The target was a bacterial PIN domain-containing protein, of which the sequence shown may be a single domain. The site considered here spanned two stretches of its chain, each part helix and part loop, where aromatic and leucine side chains lay among acidic residues and glutamines.

Target sequence: MYILDTHTLLWFFDGDERLSSQAKDIIQTEDNVYVSIVSFWEIAIKQSIKKLELENSPSELITLAEQQAINILQISPKHLDMIKTLKKIHNDPFDRLIVAQAQCEDMTIITKDLTIPKYKVKILW

The starting binder was a nanobody (VHH) of 115 residues: QLQLVESGGGLVQAGGSMRLSCAASRNVAHDVVGWHRQAPGKQRELVAKILLRLTTYADSVKGRFTISRDNTKNTVYLQMNSLKVEDTAVYYCAAHRLMSTERYWGQGTQVTVSS

Backbone model:
Amino acid sequence: MYILDTHTLLWFFDGDERLSSQAKDIIQTEDNVYVSIVSFWEIAIKQSIKKLELENSPSELITLAEQQAINILQISPKHLDMIKTLKKIHNDPFDRLIVAQAQCEDMTIITKDLTIPKYKVKILW
Amino acid sequence: QLQLVESGGGLVQAGGSMRLSCAASRNVAHDVVGWHRQAPGKQRELVAKILLRLTTYADSVKGRFTISRDNTKNTVYLQMNSLKVEDTAVYYCAAHRLMSTERYWGQGTQVTVSS
């Protein structure tokens, strides 16, 4: 099972060449690809403070993800409990929740981020 | 670096149909491609847009207009059915990458709906 971070999702939609050929192939062919609901929360916040200048709404992006057979992973209580146990490696609350969800669900995070691999979590790029 | 050329405009009677074409100079499969229109004395407004398989329409055209894309021809279409006099405008094609604010515009094509 795989979970995307927020940038990986957006690069997939944009056809960005920073997305590795391996990551692209997995997203296009695997049935068990997820994105957290928190990625759309992060997008909404960044849009509201004008740090992200994309015109599509979070609801449009959720629809697009579902059309690409990407499953939306909701937050569960065990995900929130896991956050309490994470090392204080960085301050990004969205990345920390995605890491917690990946640990709880035994998922591989598809990410180019240099900080996420510092957690005890499976990564791929 | 991206050129957009609209075609297919003209004169049509109310209730009629017309298809506009937007030919792109490169592949736009991962661009947000949209049709906008500007009636005399009014501001330019979004009519429809497409990104991958996601389509979005203005309320005034829902159920009457359909946006589609042929990636083999680098062309985006606007099928306009049940046309009304108030649909009279210059129609513009526009495109941008999802993560970019840089927009490219065509020259426009006139659509005139007569009663």
């Amino acid at each position: 099972m795989y979970i995307l971070d927020t940038h990986t999702l957006l690069w997939f939609f944009d056809g960005d060449e920073r997305l590795s050929s391996q990551a692209k192939d997995i997203i296009q062919t695997e049935d068990n690809v997820y994105v957290s609901i928190v990625s759309f929360w992060e997008i909404a916040i960044k849009q509201s403070i004008k740090k992200l200048e994309l015109e599509n709404s979070p609801s449009e992006l959720i629809t697009l993800a579902e059309q690409q057979a990407i499953n939306i992973l909701q937050i569960s209580p065990k995900h929130l409990d896991m956050i309490k146990t994470l090392k204080k490696i960085h301050n990004d609350p969205f990345d920390r929740l995605i890491v917690a969800q990946a640990q709880c669900e035994d998922m591989t995070i598809i990410t180019k981020d240099l900080t996420i691999p510092k957690y005890k979590v499976k990564i791929l790029w | 670096q991206l050129q957009l050329v609209e075609s297919g405009g003209g004169l049509v009677q109310a209730g009629g149909s017309m298809r506009l074409s937007c030919a792109a100079s490169r592949n736009v499969a991962h661009d947000v491609v949209g049709w906008h229109r500007q009636a005399p004395g009014k501001q330019r407004e979004l009519v429809a847009k497409i990104l991958l398989r996601l389509t979005t329409y203005a309320d005034s055209v829902k159920g009457r207009f359909t946006i589609s894309r042929d990636n083999t021809k680098n062309t985006v279409y606007l099928q306009m059915n049940s046309l009304k006099v108030e649909d009279t405008a210059v129609y513009y094609c526009a495109a941008h990458r999802l993560m970019s604010t840089e927009r490219y515009w065509g020259q426009g094509t006139q659509v005139t709906v007569s009663s």

All the structures and outcomes described here were predicted by computation, and none was measured in an experiment. Residues are numbered sequentially along each chain, not by an antibody scheme. The starting design could not be placed on the target with confidence.

In the first step, K49Y/L98Y ranked lower than the start. It put tyrosines in place of a CDR2 lysine and a CDR3 leucine. Neither design had a dependable pose, so no contact could explain the difference.

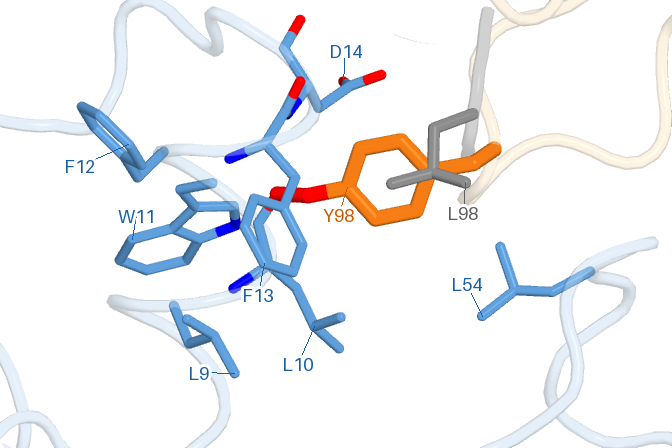
The L98Y replacement near target L10, F13, D14 and L54, with the old side chain in gray, the new one in orange and the target's residues in blue. In every panel, a dashed line is a polar contact in that particular model; the text goes by what most predictions agree on, which may be fewer bonds.

T56K/L98K, also made on the start, was a poorer predicted binder. It added positive charge to CDR2 and CDR3, but the placement stayed uncertain. Extra lysines were evidently not enough to secure a pose on this acidic site.

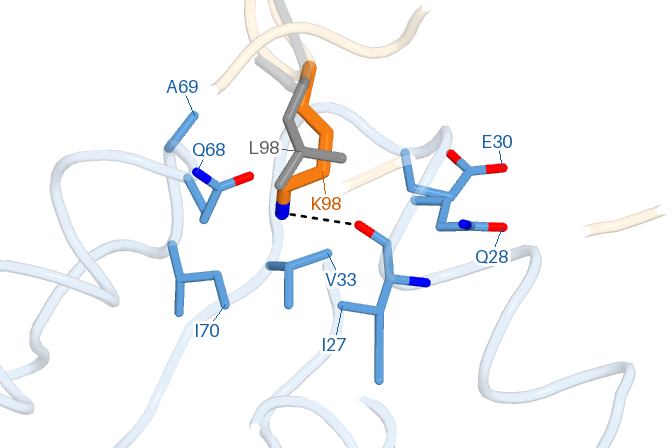
L98K near target I27, Q28, E30 and Q68, with the old binder laid onto the new pose.

With K49A/L54R, predicted affinity fell below that of the start. Both replacements lay in the binder's CDR2, one removing a positive charge and the other putting one where a leucine had been. The binding geometry remained unresolved, and the cause with it.

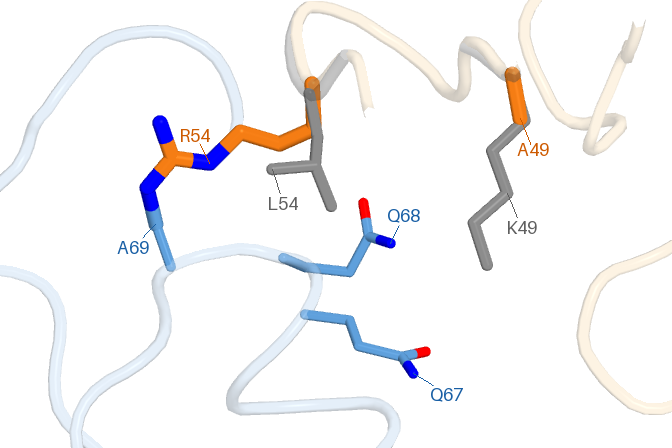
L54R and K49A with target Q67, Q68 and A69, the old binder superimposed on the new pose.

The single replacement H30K ranked lower than the start. A flexible, charged lysine seemed a poor substitute for the histidine ring in CDR1, though there was no reliable pose to show why. None of the replacements up to this point was kept.

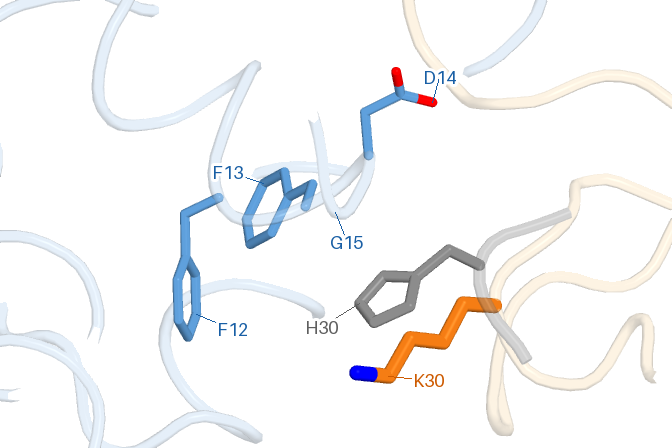
H30K beside target F12, F13, D14 and G15.

M99L made the modelled interaction stronger and became the best design so far. The nanobody now took a well-defined position, with L99 of CDR3 resting against target L10 and D14. Leucine is branched and less flexible than methionine, and it may have fitted this helical surface at a smaller cost in mobility.

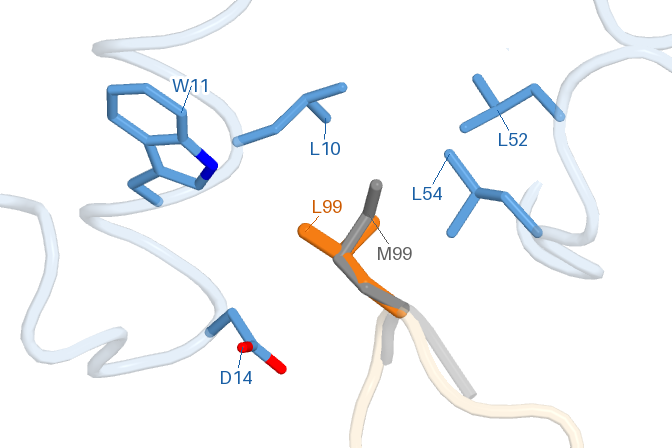
M99L among target L10, W11, D14, L52 and L54.

On that new background, H96Y lowered predicted affinity and was dropped. In CDR3, H96 had both hydrogen-bonded to target E55 and packed against it. Tyrosine kept a hydrogen bond but lost the packing, which suggested that the longer aromatic side chain sat less comfortably beside this glutamate.

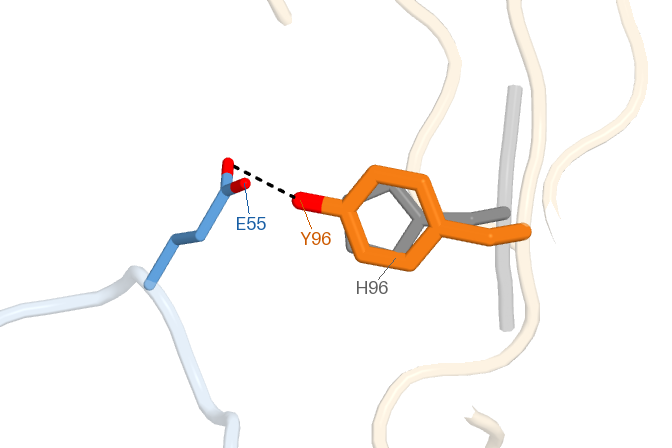
H96Y next to target E55.

H96Y/T101K ranked below the M99L design as well. This time Y96 retained both kinds of contact with target E55, while K101 in CDR3 lay against target E53, as the threonine had, and added a salt bridge to it. Elsewhere, binder L98 lost its packing against target F13. That hydrophobic loss may have outweighed the new charge pair, but the tyrosine had already been unfavorable alone, so the lysine could not be singled out.

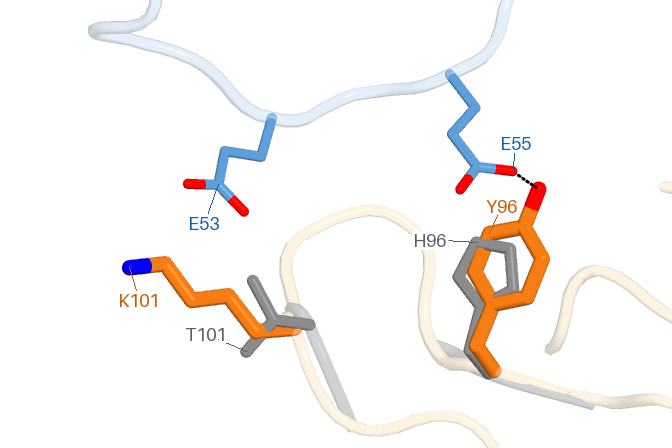
H96Y and T101K with target E53 and E55.

H30S was expected to be a much weaker binder than the best design so far. The CDR1 histidine had hydrogen-bonded to the backbone of target F13 and G15 while nestling against D14 and G15. With serine, the complex could no longer be modelled with confidence. Since lysine had also done worse here, the ring's combination of shape and hydrogen bonding probably mattered at this helix end.

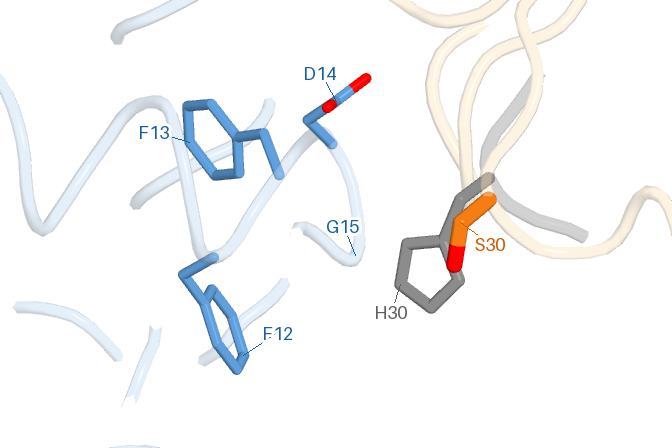
H30S alongside target F12, F13, D14 and G15.

Predicted affinity fell sharply with V32K/R97N. V32 in CDR1 had only grazed target N56, whereas R97 in CDR3 had held target D14 through a salt bridge and a hydrogen bond to its backbone. The variant had no trustworthy pose. Losing the arginine was a plausible cause, as asparagine is shorter and uncharged, but the step did not separate that from the effect of lysine at position 32.

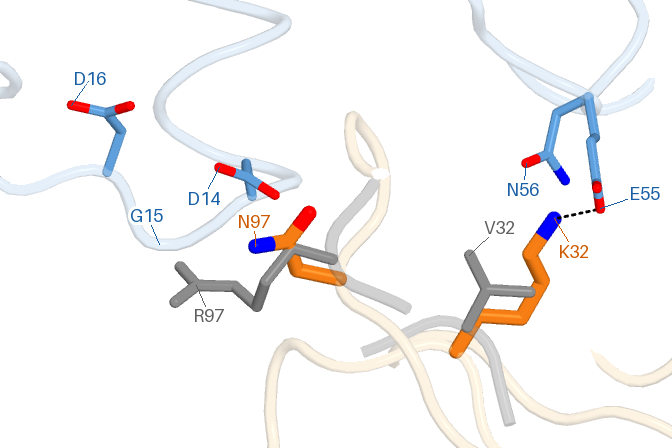
R97N and V32K with target D14, G15, D16, E55 and N56.

V32I/R53T made the modelled interaction much stronger, and both replacements were carried forward with M99L. Where valine had just brushed target N56, isoleucine packed against target E55. In CDR2, R53 had leaned on target Q67 and hydrogen-bonded to its backbone, while T53 formed hydrogen bonds to both Q67 and Q68. Binder K49 also switched its salt bridge from target E60 to E55, and binder T56 lost its hydrogen bond to E60. A short hydroxyl side chain may have suited the two helical glutamines better than a long arginine, although the gain belonged to the pair of replacements.

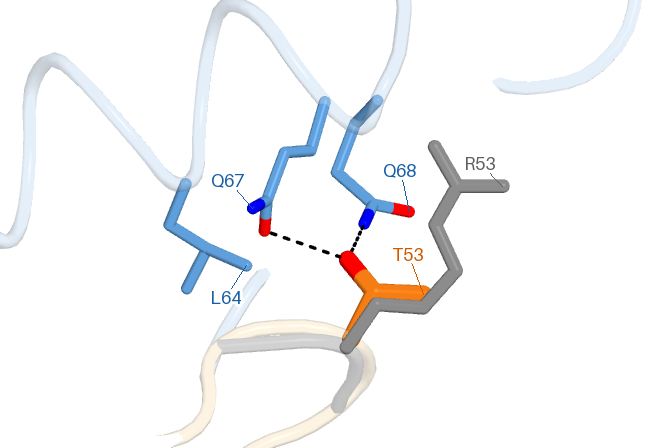
R53T facing target L64, Q67 and Q68.

H96R/L98W ranked far lower than this new best design. R96 traded a hydrogen bond to target E55 for packing and a salt bridge. L98 had sat against target F13, D14 and L54, with its backbone hydrogen-bonded to D14. Tryptophan kept that packing, reached target L10 and L61 and hydrogen-bonded to N56, but lacked the backbone bond.

Around them, binder L99 lost contact with target L10, K49 exchanged its salt bridge with E55 for a hydrogen bond to that residue's backbone, and T56 regained its bond to E60. The bulky indole may have disturbed the seating of CDR3 even as it touched more of the target, though it was not tested alone.

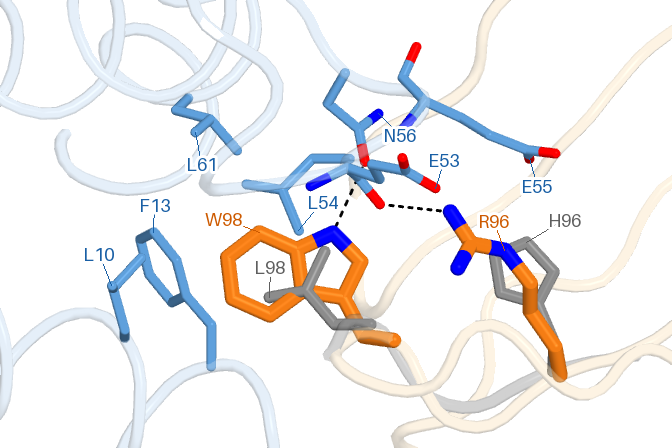
L98W and H96R amid target L10, F13, E53, L54, E55, N56 and L61.

T56V/H96R left predicted affinity about the same and was not adopted. V56 in CDR2 pressed against target E60, which the threonine had scarcely reached. R96 again replaced the histidine's hydrogen bond with packing and a salt bridge at target E55, and it also bonded to the backbone of E53. Binder T53 gained packing on target Q67, but I32 lost its contact with E55, and the K49 salt bridge moved from E55 to E60. Gains and losses may have cancelled. Because arginine was tolerated here, tryptophan became the likelier cause of the preceding drop.

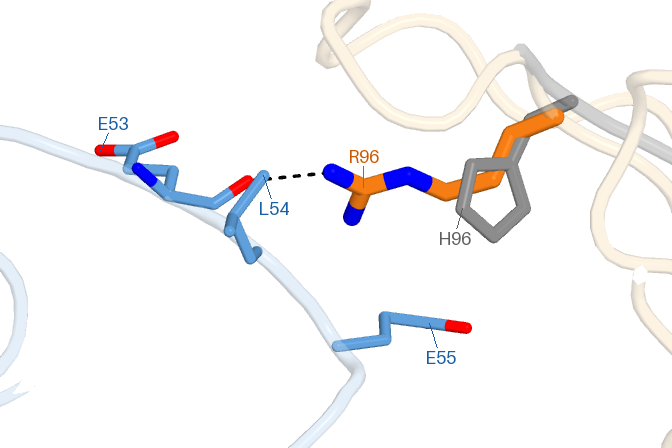
H96R beside target E53, L54 and E55.

I32V/H96K was a better predicted binder and became the best design so far. Position 32 returned to its original valine, which still packed against target E55. K96 gave up the histidine's hydrogen bond to E55, lying against that residue instead and hydrogen-bonding to the backbone of target E53. Binder K49 shifted its salt bridge from E55 to E60 while bonding to the E55 backbone, and binder T101 lost its packing on E53.

A flexible, positively charged lysine plausibly suited this acidic loop. Arginine had made similar contacts without a net gain, however, and each came with a different second replacement, so the contacts did not fully explain the improvement.

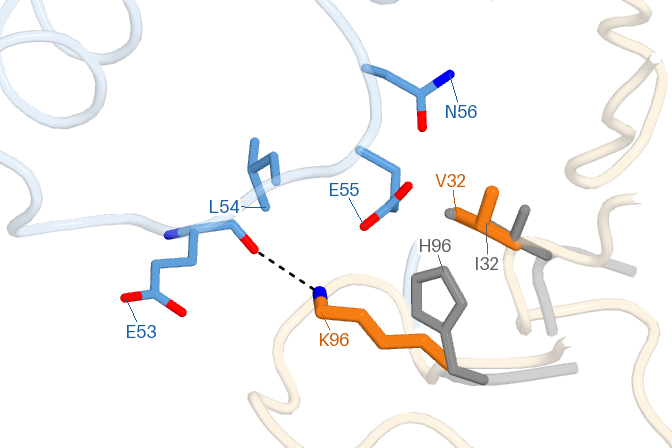
H96K and I32V along target E53, L54, E55 and N56.

With L98H, the modelled interaction became much weaker. Histidine still touched target F13, D14 and L54, but the hydrogen bond from the binder's backbone to D14 disappeared. The binder's own L54 also lost its backbone hydrogen bond to target Q67, while R97 gained packing on D14. This single replacement suggested that the patch preferred an aliphatic side chain to a polar ring, and it echoed the loss of the same D14 bond with tryptophan.

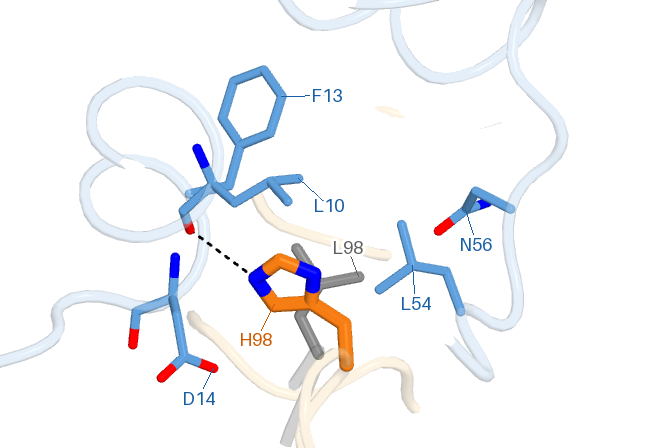
L98H among target L10, F13, D14, L54 and N56.

K49R/L98G was a far poorer predicted binder than the best design so far. K49 had linked the backbone of target E55 with the charge of E60, and L98 had covered target F13, D14 and L54 while bonding to D14 through its backbone. After the change, no reliable pose remained. Glycine removes the side chain and loosens a loop, which could explain the result, though the arginine may have contributed.

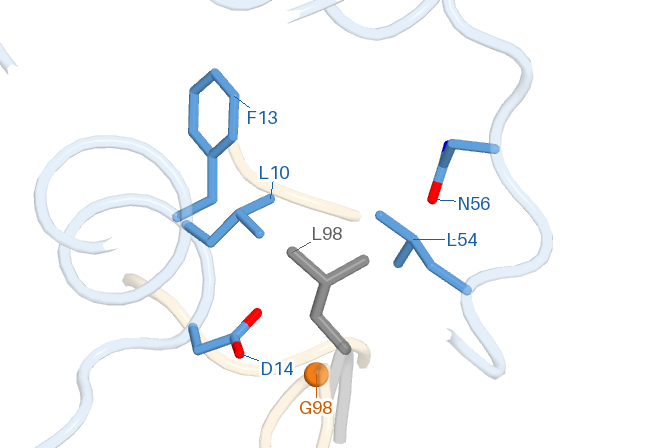
L98G with target L10, F13, D14, L54 and N56.

D31Y ranked about level with the best design so far and was not retained. Neither aspartate nor tyrosine at this CDR1 position made a lasting contact with the target, consistent with the unchanged outcome. Binder K96 lost its hydrogen bond to the backbone of target E53 at no evident cost.

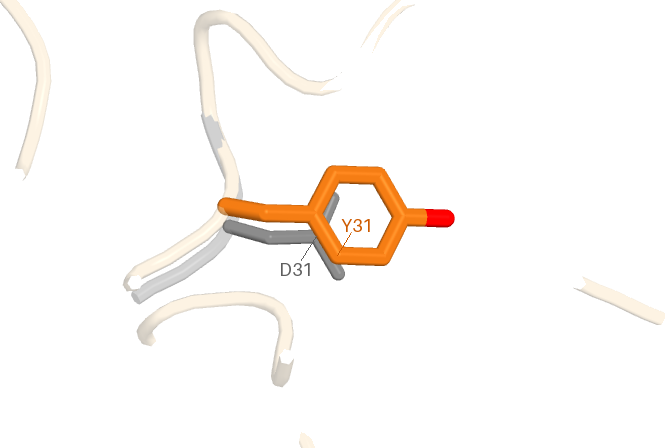
D31Y, with no target residue near enough to be drawn.

The best design overall was the one from the I32V/H96K step. It differed from the start by R53T/H96K/M99L, ranked far higher and had a confidently predicted interface.

Final sequence: QLQLVESGGGLVQAGGSMRLSCAASRNVAHDVVGWHRQAPGKQRELVAKILLTLTTYADSVKGRFTISRDNTKNTVYLQMNSLKVEDTAVYYCAAKRLLSTERYWGQGTQVTVSS

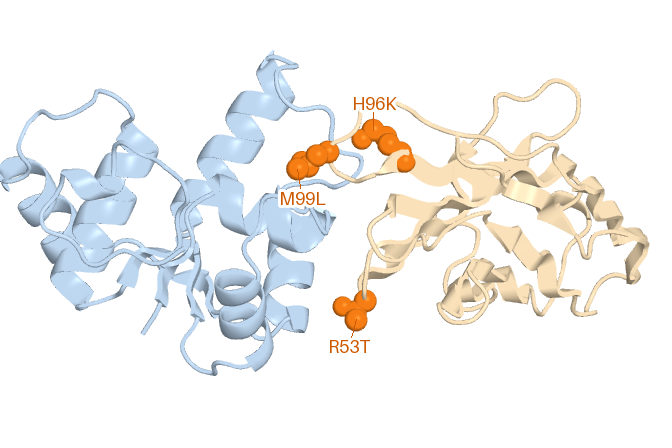
The whole final complex, with the target in pale blue, the binder in pale orange and the side chains that differ from the start as orange spheres.

Around target L10 to G15, the predictions favored a close fit supported by backbone hydrogen bonds. That meant histidine at binder position 30 for the backbone of F13 and G15, arginine at 97 for the charge of D14, and leucines at 98 and 99, which packed against F13 and L10 respectively and each bonded to D14 through its backbone. The preferences at 30, 98 and 99 were the best supported, since each rested on a single replacement.

At the target's acidic loop and the helix after it, the favored design placed lysine at 96 by E53 and E55, a small aliphatic residue at 32 against E55, and K49 and R103 in salt bridges with E60 and E55 respectively. Binder T56 hydrogen-bonded to E60, and the short, polar T53 to Q67 and Q68. The binder's L51, L52 and L54 covered target L64. These positions were changed only in pairs or not at all, so their individual needs were less certain.

The predictions argued against serine or lysine at 30, tyrosine at 96 and the pairing of lysine at 32 with asparagine at 97. Every variant that gave up leucine at 98 ranked lower, whether the newcomer was aromatic, charged or glycine. Added bulk or an extra salt bridge did not reliably raise predicted affinity, and the highest-ranked designs kept H30 and the R97, L98 and L99 segment seated around target F13 and D14.